Designing a minibinder against a LIM zinc-binding protein

Let us begin with the surface the binder covers: a helical stretch of the target, rich in alanine, tryptophan and arginine, and the loop that leads into it. Our target is a LIM zinc-binding domain-containing protein from Obtectomera, possibly just one domain of it.

Here is the target's sequence: MYFFVERKTCKSCGCDRLQHSVYHEELVSVRDRLGLRNNRTNSYDNSLPGLTAKQTELYFSSLADRTPTLGGATGQAAWRAWRTRALAVQLPQQDLSLAHCKHIDDAHRKHYEDFVAARNEIALDIGVALQHYGQALDCMGCSKSIRNGGMAVQAPKISEEAYFHPACFTCSECDELLVELAYCTLDGRLFCVRHYSEQLKPRCHSCDEVCT

And here is the starting binder, 93 residues long: MSKESREEIIERRRKILYRVVKRFFRDELGVDPEEYDPLINEITLAFVALMRGTPEDELAEFAFQTLMLMKDAGDLEELMEEYEEEVERERRR

Here is the predicted structure of the unmutated complex.
Amino acid sequence: MYFFVERKTCKSCGCDRLQHSVYHEELVSVRDRLGLRNNRTNSYDNSLPGLTAKQTELYFSSLADRTPTLGGATGQAAWRAWRTRALAVQLPQQDLSLAHCKHIDDAHRKHYEDFVAARNEIALDIGVALQHYGQALDCMGCSKSIRNGGMAVQAPKISEEAYFHPACFTCSECDELLVELAYCTLDGRLFCVRHYSEQLKPRCHSCDEVCT
Amino acid sequence: MSKESREEIIERRRKILYRVVKRFFRDELGVDPEEYDPLINEITLAFVALMRGTPEDELAEFAFQTLMLMKDAGDLEELMEEYEEEVERERRR
Repeated sequence: MYFFVERKTCKSCGCDRLQHSVYHEELVSVRDRLGLRNNRTNSYDNSLPGLTAKQTELYFSSLADRTPTLGGATGQAAWRAWRTRALAVQLPQQDLSLAHCKHIDDAHRKHYEDFVAARNEIALDIGVALQHYGQALDCMGCSKSIRNGGMAVQAPKISEEAYFHPACFTCSECDELLVELAYCTLDGRLFCVRHYSEQLKPRCHSCDEVCT
Repeated sequence: MSKESREEIIERRRKILYRVVKRFFRDELGVDPEEYDPLINEITLAFVALMRGTPEDELAEFAFQTLMLMKDAGDLEELMEEYEEEVERERRR
């Protein structure tokens, strides 16, 4: 086991903790994993771009009993581990790129590529976290109101009027928070990429690849 | 089967998670888990929140995987050291 470095620098190599290889998974954005163009607005590690620090705090408090208390070290460590797992489960690399498929033969490559391209164009998006001002909105997830000054997540791929409480922005199949707001829409419902694909195609339980 | 309240379901899930965390401290971290019970409970409560959507028959595996990730990142050792320092301060009061 490596000794632990001071919170800001590693004693072994002198690098910033954020540059240390142990924390590289924490720096990978969901946009990068999806192969989307990165706008480089991520001055916040794994935070939601476009929010002030106060809005970010309000957003996480709006997750209610879906998150531990993030003011303490235990909650933050558990949340980081959750994110690492959620990326692997919700956004499996073999569902995102043919380069990560190990069991698709040449006869099925075009079909796979067409499926992924159609999903990305028709269904896949990143939700927009925002602080809502004005008259109350109806949350599409729970049908209760999102209050003036409350945080919301907009899902434009569903409609321009599709809003959710942060705690309601979950996959319809597994009821997990959508990691960093990555969603697919099918029939007005939210899915993570994994479960969206499974609505449309069977999955091989041996290799964890979608059957084409 | 008798109908369970929401509170009874949450308590059953908490007990499953507590056993996994406690066993992990004993078996993977090599410590006496009774000496870390407050920290074990704190981690357990974090897992209850994070895993609320996880089927009960998958809780133990997910909790173990999450603990391994926390261990590999060095977070469990830091939490234990911070807890040990807190215990030492309380004994001096």

Every structure and binding effect we discuss comes from computation, and none is a laboratory measurement. We compare each variant with the parent, meaning the best design up to that point. Replacements are always in the binder.

Variant 1. F47D is predicted to impair binding severely. In the parent, Phe47 on the binder's second helix only grazes the target's Ala78. The aspartate forms a salt bridge with target Arg85, but with the binder docked differently. Perhaps the ring supports the original arrangement in a way that a small, charged group cannot.

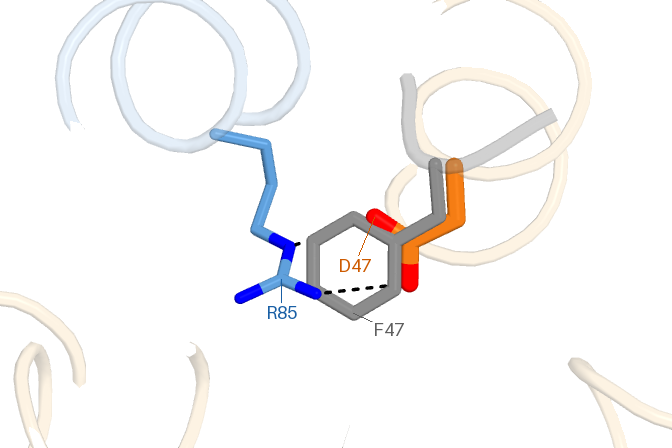
F47D beside target Arg85, with the old binder laid onto the new pose; in close-ups the old side chain is gray, the new one orange and target residues blue. Throughout, dashed lines are the polar contacts of just the one model drawn; the text goes by what most predictions agree on, which may be fewer bonds.

Variant 2. With F62V, in the third helix, binding is predicted to improve. Valine rests against the target's Arg85, just as phenylalanine does, but the binder shifts and its Thr66 now meets target Ala81. The smaller side chain may let this helix settle more comfortably. This variant becomes the parent.

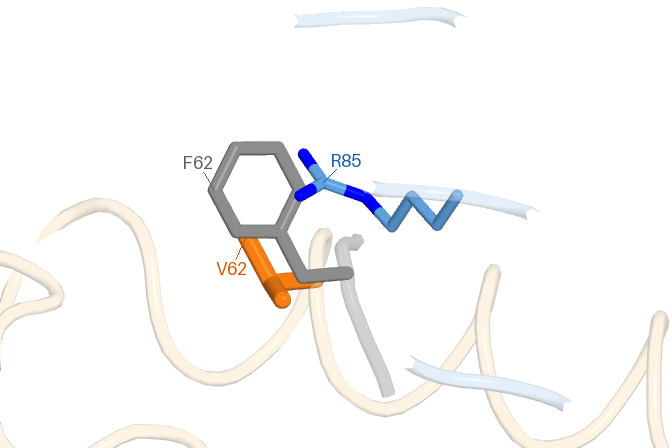
F62V with target Arg85.

Variant 3. Together, A46L, A49H, T54H and L69H are predicted to impair binding greatly. In the parent, Ala46 and Ala49 lie against target Pro68 and Thr67, Thr54 hydrogen-bonds to target Glu176, and Leu69 covers target Ala81, Thr84 and Arg85. The variant has no reliable placement. Larger side chains may crowd the loop, but we cannot single one out.

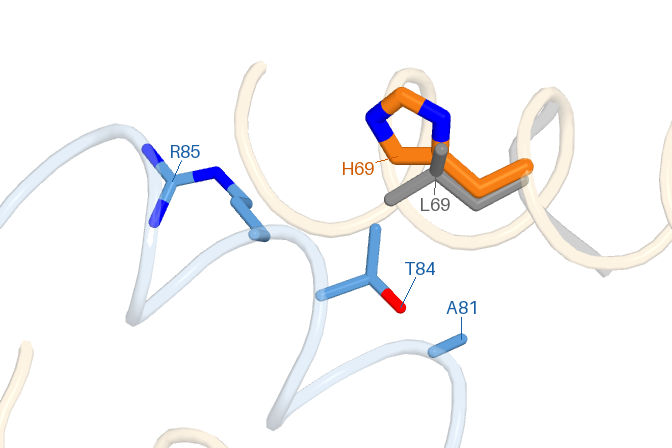
L69H with target Ala81, Thr84 and Arg85, the variant laid onto the parent's pose.

Variant 4. L69I leaves predicted binding essentially unchanged. Although the binder moves, isoleucine on the third helix touches the same target residues as leucine: Ala81, Thr84 and Arg85. This spot seems indifferent to how the chain branches, and we keep the parent.

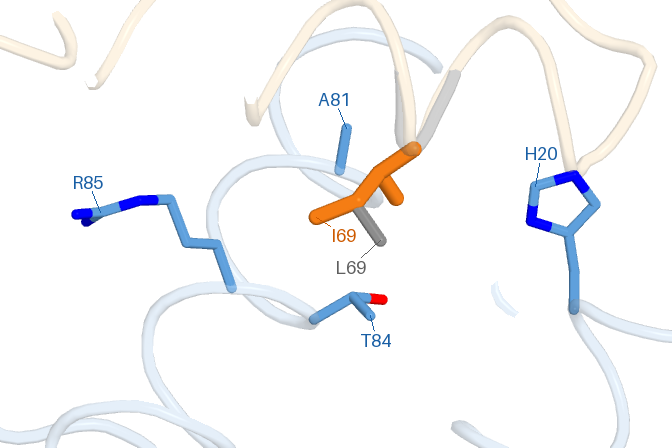
L69I with target His20, Ala81, Thr84 and Arg85, the old binder laid onto the new pose.

Variant 5. G53N, in the loop after the second helix, is predicted to impair binding. Glycine lightly brushes the target from Cys174 to Glu176, while asparagine hydrogen-bonds to the backbone of target Asp175. The binder shifts, bringing its Met51 against target Trp82 but breaking the bond from its Thr54 to target Glu176. The loop may need glycine's flexibility more than these new contacts.

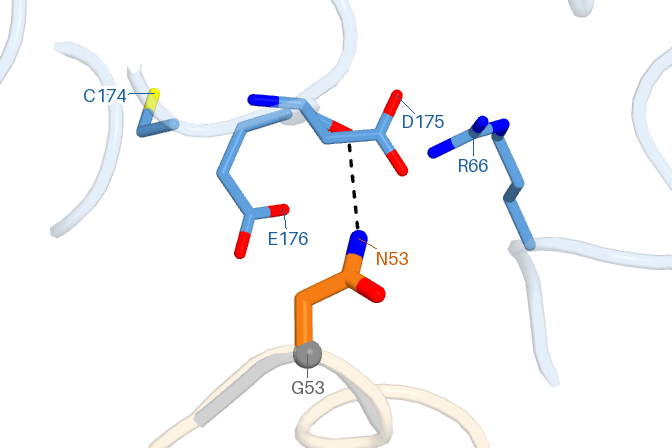
G53N with target Arg66, Cys174, Asp175 and Glu176, the old binder laid onto the new pose.

Variant 6. The combination A46S, Q65E, L69D and E82M is predicted to improve binding. On the third helix, Gln65's hydrogen bond to target Arg85 becomes a salt bridge from Glu65. On the fourth, Met82 settles against target Ala73, which glutamate hardly reaches. Meanwhile Ser46 and Asp69 make only faint contact where their predecessors pack, and the binder's Val62 leaves Arg85. Charge pairing and nonpolar contact are plausible gains, though neither is isolated. We carry all four replacements into the new parent.

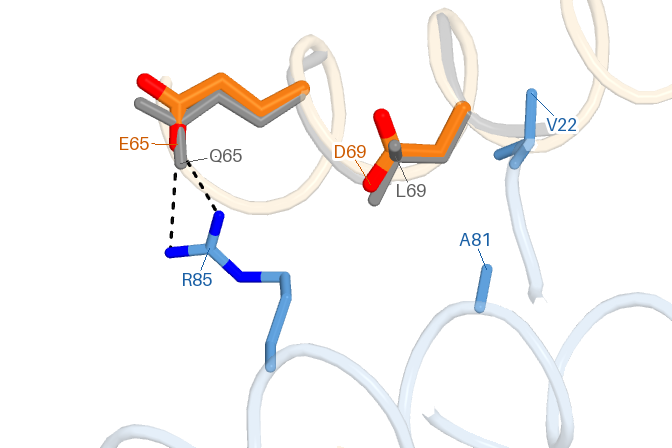
L69D and Q65E with target Val22, Ala81 and Arg85, the old binder laid onto the new pose.

Variant 7. L50V is predicted to impair binding sharply. Leu50, on the second helix, nestles among the target's Leu70, Ala78, Trp79 and Trp82, with a backbone hydrogen bond to Trp82. Valine keeps the tryptophans and reaches Pro68, but loses Leu70, Ala78 and that bond. The binder slides, and its Met70 also leaves target Ala78. Valine is probably too short for this hydrophobic pocket.

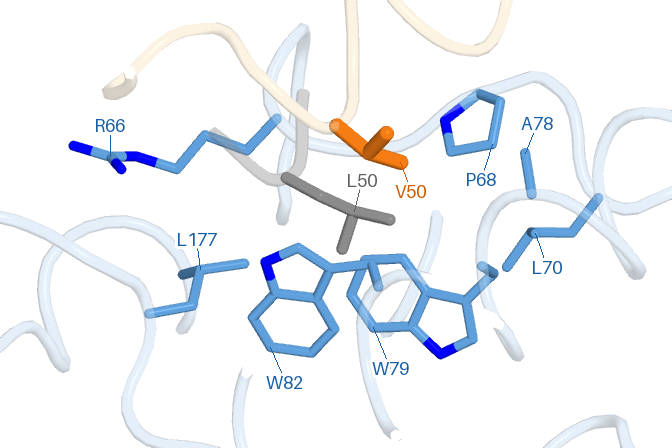
L50V with target Pro68, Leu70, Ala78, Trp79 and Trp82.

Variant 8. For S46A, L50F, L79K and E86Q, binding is predicted to be badly impaired, and no dependable complex emerges. In the parent, Ser46 makes little contact and Glu86 nothing steady. Leu50, however, fills the tryptophan pocket, and Leu79 lies on target Ala73 and Thr74. The two leucine replacements are the natural suspects, one adding a rigid ring and the other a charge.

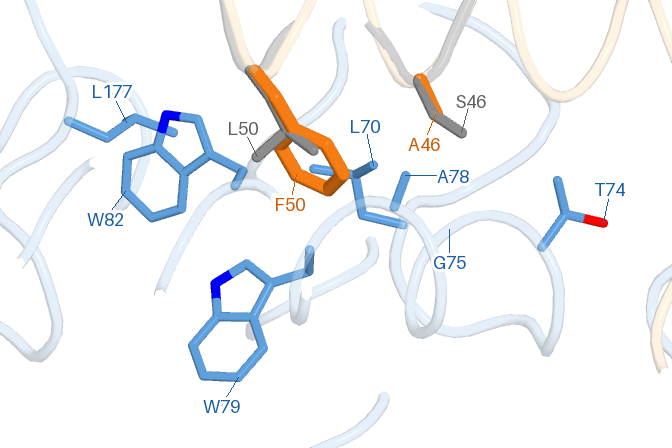
L50F and S46A with target Leu70, Thr74, Ala78, Trp79 and Trp82, the variant laid onto the parent's pose.

Variant 9. L39R makes no appreciable difference to predicted binding. Leucine on the second helix skims target Thr74, whereas arginine hydrogen-bonds to it, and the binder's Leu45 picks up target Thr67. A bond at the edge of an interface competes with water, which may explain why it earns nothing here. The parent stays.

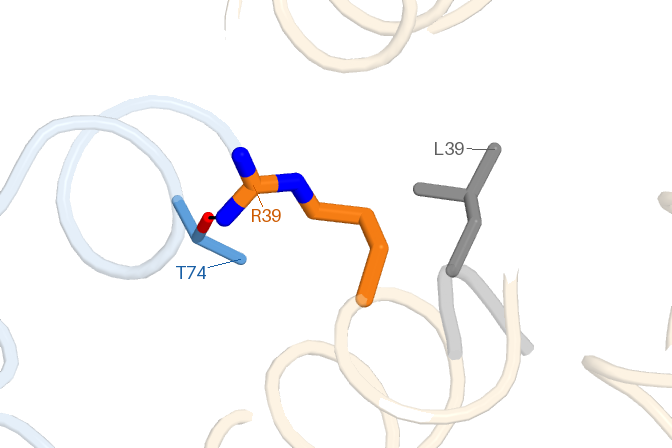
L39R with target Thr74.

Variant 10. R52Y, D75L, E81Y and Y83W are jointly predicted to impair binding by a wide margin. The parent's loop residue Arg52 hydrogen-bonds to the backbone of target Ala167 and leans on Leu177. Its Asp75 pairs with target Arg17 and Arg80, while Glu81 and Tyr83 make little or no contact. The variant's position is unresolved, and the loss of those polar links is a plausible cause.

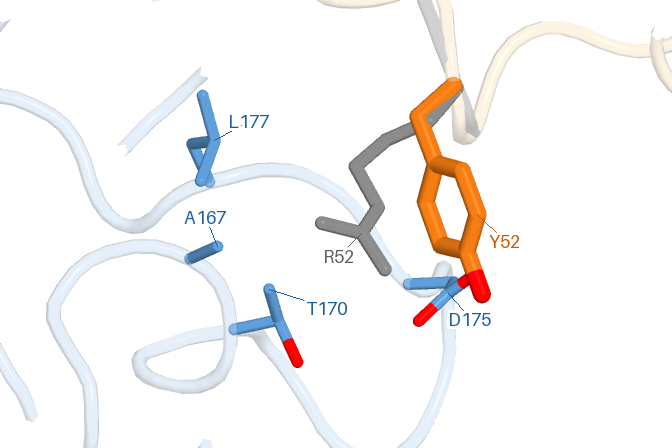
R52Y with target Ala167, Thr170, Asp175 and Leu177, the variant laid onto the parent's pose.

Variant 11. Next, R6E, G53L, E65F and D69Y are predicted to impair binding heavily. The binder shifts, with Leu53 touching target Asp175 and Tyr69 spreading over target Tyr23, Ala81 and Thr84. But the salt bridges from Arg6, in the first helix, to target Asp65 and from Glu65 to target Arg85 both vanish. Added packing apparently fails to compensate, though we cannot apportion the loss.

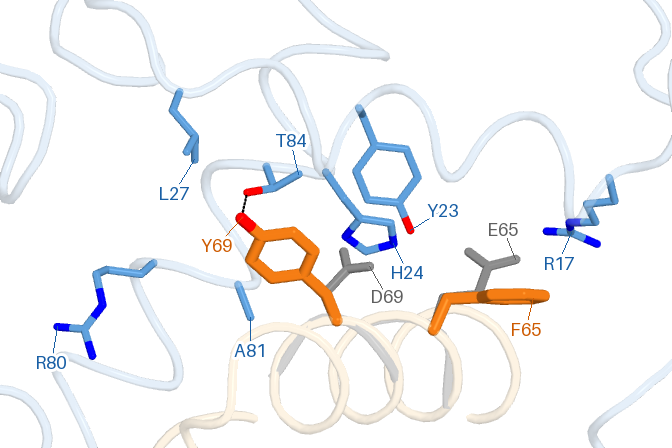
D69Y and E65F with target Tyr23, Arg80, Ala81 and Thr84, the old binder laid onto the new pose.

Variant 12. Binding is predicted to be strongly impaired by S46T, M51H, T54H and E85Y, and the complex cannot be modelled with confidence. In the parent, Ser46 just brushes the target around Thr74, Met51 and Thr54 graze target Glu176, and Glu85 has no lasting partner. Such light contacts do not explain the result.

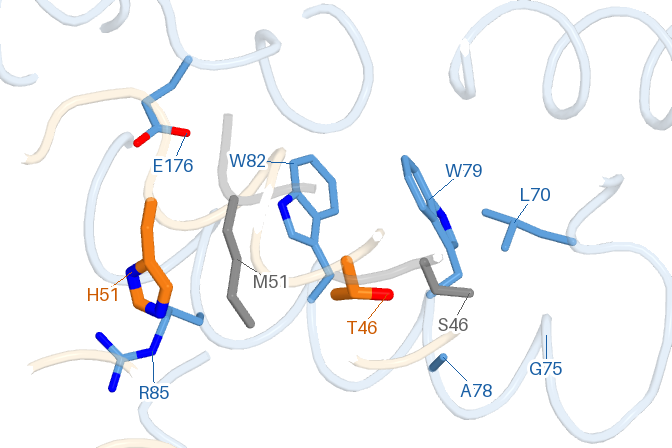
S46T and M51H with target Leu70, Ala78, Trp79, Trp82 and Glu176.

Variant 13. L79K on its own is predicted to impair binding drastically. Leucine on the fourth helix covers target Ala73 and Thr74, and with lysine the binder finds no convincing position. Those small, neutral residues offer no countercharge, so burying a lysine there is probably costly. This replacement alone could account for variant 8, which therefore says little about its other replacements.

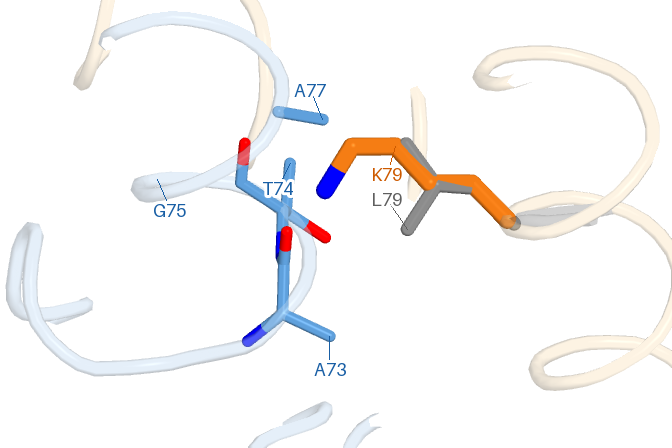
L79K with target Ala73, Thr74, Gly75 and Ala77, the variant laid onto the parent's pose.

Variant 14. L45Y, A73I, E77Y and E78R are predicted to impair binding substantially. Tyr45 loses leucine's contact with target Pro68, the binder's position 73 moves from target Tyr23 to Arg80, and Tyr77 finds no steady partner. Arg78 brings a positive charge near that same Arg80. As the binder shifts, its Leu50 loses target Leu70 and the bond to Trp82. Both bulk and repulsion may contribute.

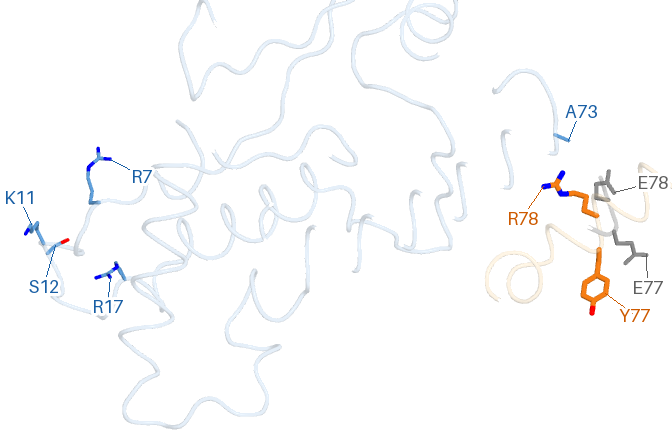
E78R and E77Y with target Arg7, Lys11, Ser12, Arg17 and Ala73.

Variant 15. With E42D, L50F, A73R and E85L, binding is predicted to be greatly impaired. Glu42 gives up target Pro68 and Thr74, and the shorter aspartate lands on target Tyr133. Phe50 is outside the tryptophan pocket, barely reaching target Tyr163. Arg73 bonds to the backbone of target Gly134, and position 85 still has no steady contact. These partners suggest a displaced binder, but do not tell us which replacement moves it.

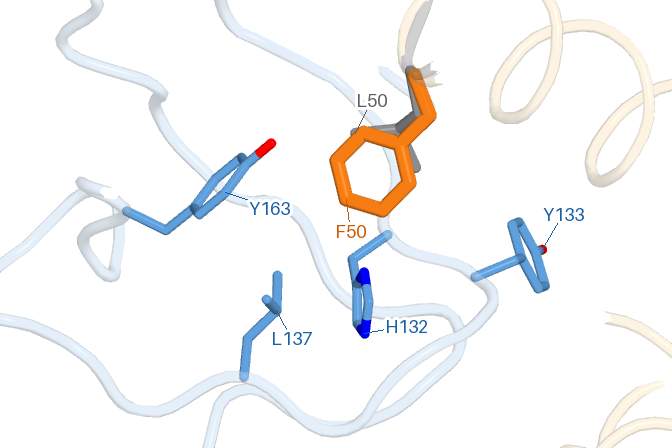
L50F with target His132, Tyr133, Leu137 and Tyr163, the old binder laid onto the new pose.

Variant 16. A73D is predicted to impair binding severely. The binder's Ala73, on the third helix, sits against target Tyr23, and aspartate makes no stable contact. In the shifted complex, the binder's Arg52 loses target Ala167 and approaches the like-charged Arg66. Since the isoleucine and arginine variants also lose Tyr23, albeit with other replacements, this spot may need something both small and nonpolar.

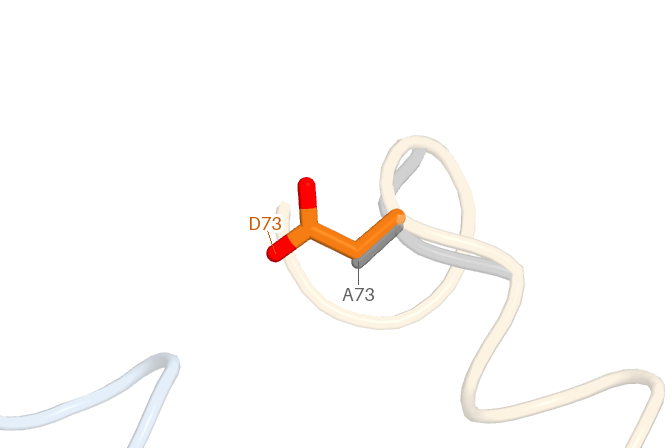
A73D, with the old binder laid onto the new pose and no target residue near enough to draw.

Variant 17. Taken together, E42L, M70F, L79F and E86Q are predicted to impair binding very markedly, leaving no trustworthy model of the complex. Leucine cannot make Glu42's side-chain hydrogen bond to target Thr74. Rings replace Met70, which lies on target Ala77 and Ala78, and Leu79, on target Ala73 and Thr74, while Glu86 has no steady contact to lose. The rings may fit this helix face poorly, but that remains untested individually.

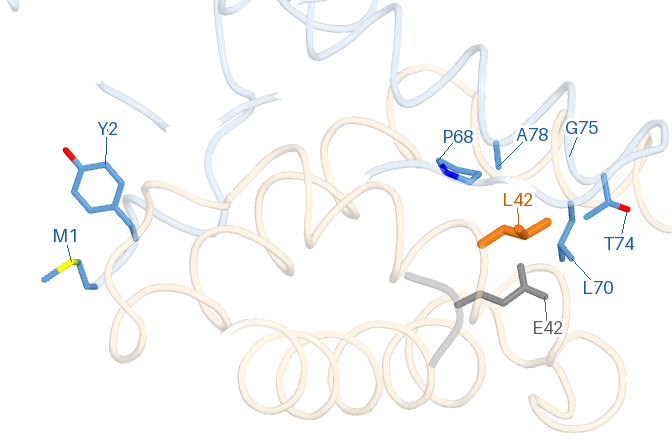
E42L with target Pro68, Leu70, Thr74, Gly75 and Ala78.

Variant 18. D75Q is predicted to impair binding profoundly. Asp75, on the fourth helix, forms salt bridges with target Arg17 and Arg80, hydrogen-bonds to Tyr23 and rests on Ala77. With glutamine, which is polar but longer and neutral, the docking becomes uncertain. As the leucine in variant 10 also removes the charge, a carboxylate looks important between these arginines.

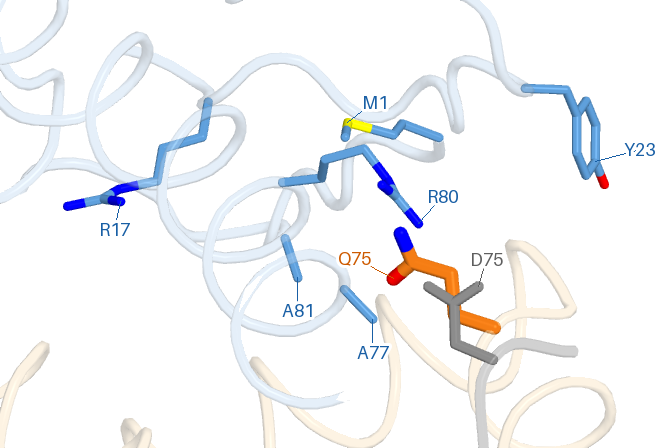
D75Q with target Arg17, Tyr23, Ala77, Arg80 and Ala81.

So the best design is variant 6, carrying A46S, F62V, Q65E, L69D and E82M. Its interface is modelled with confidence, and it is predicted to bind far better than the starting binder.

Here is its sequence: MSKESREEIIERRRKILYRVVKRFFRDELGVDPEEYDPLINEITLSFVALMRGTPEDELAEVAFETLMDMKDAGDLEELMEMYEEEVERERRR

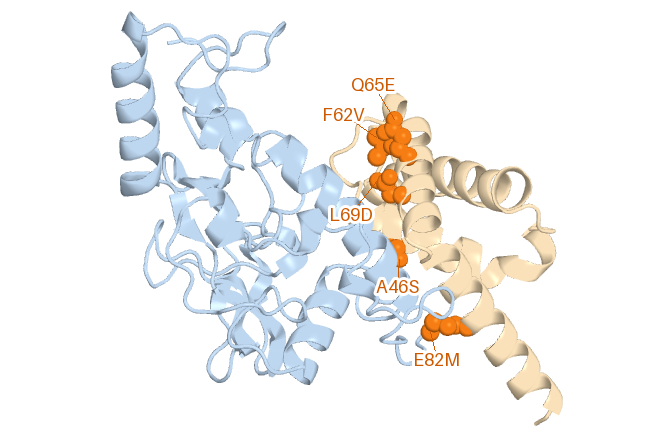
The final complex, with the target pale blue, the binder pale orange and side chains that differ from the start as orange spheres.

What, then, does this target want? The predictions favor leucine at binder position 50, in the pocket formed by target Leu70, Ala78, Trp79 and Trp82, and aspartate at 75, between target Arg17 and Arg80. They favor leucine at 79 over target Ala73 and Thr74, and alanine at 73 against target Tyr23. Single replacements also support keeping Phe47 and Gly53 in the binder and choosing valine over phenylalanine at 62.

With less direct evidence, they favor the binder's Arg6 opposite target Asp65, Glu65 opposite Arg85, and Glu42 and Arg52 as hydrogen-bond partners for target Thr74 and Ala167. Methionines at binder positions 70 and 82 cover the target's helical alanines.

The predictions argue against shortening Leu50, neutralizing Asp75, or putting a charge in place of the binder's Phe47, Ala73 or Leu79. And be wary of any new hydrogen bond or salt bridge that comes at the price of moving the binder off these anchors.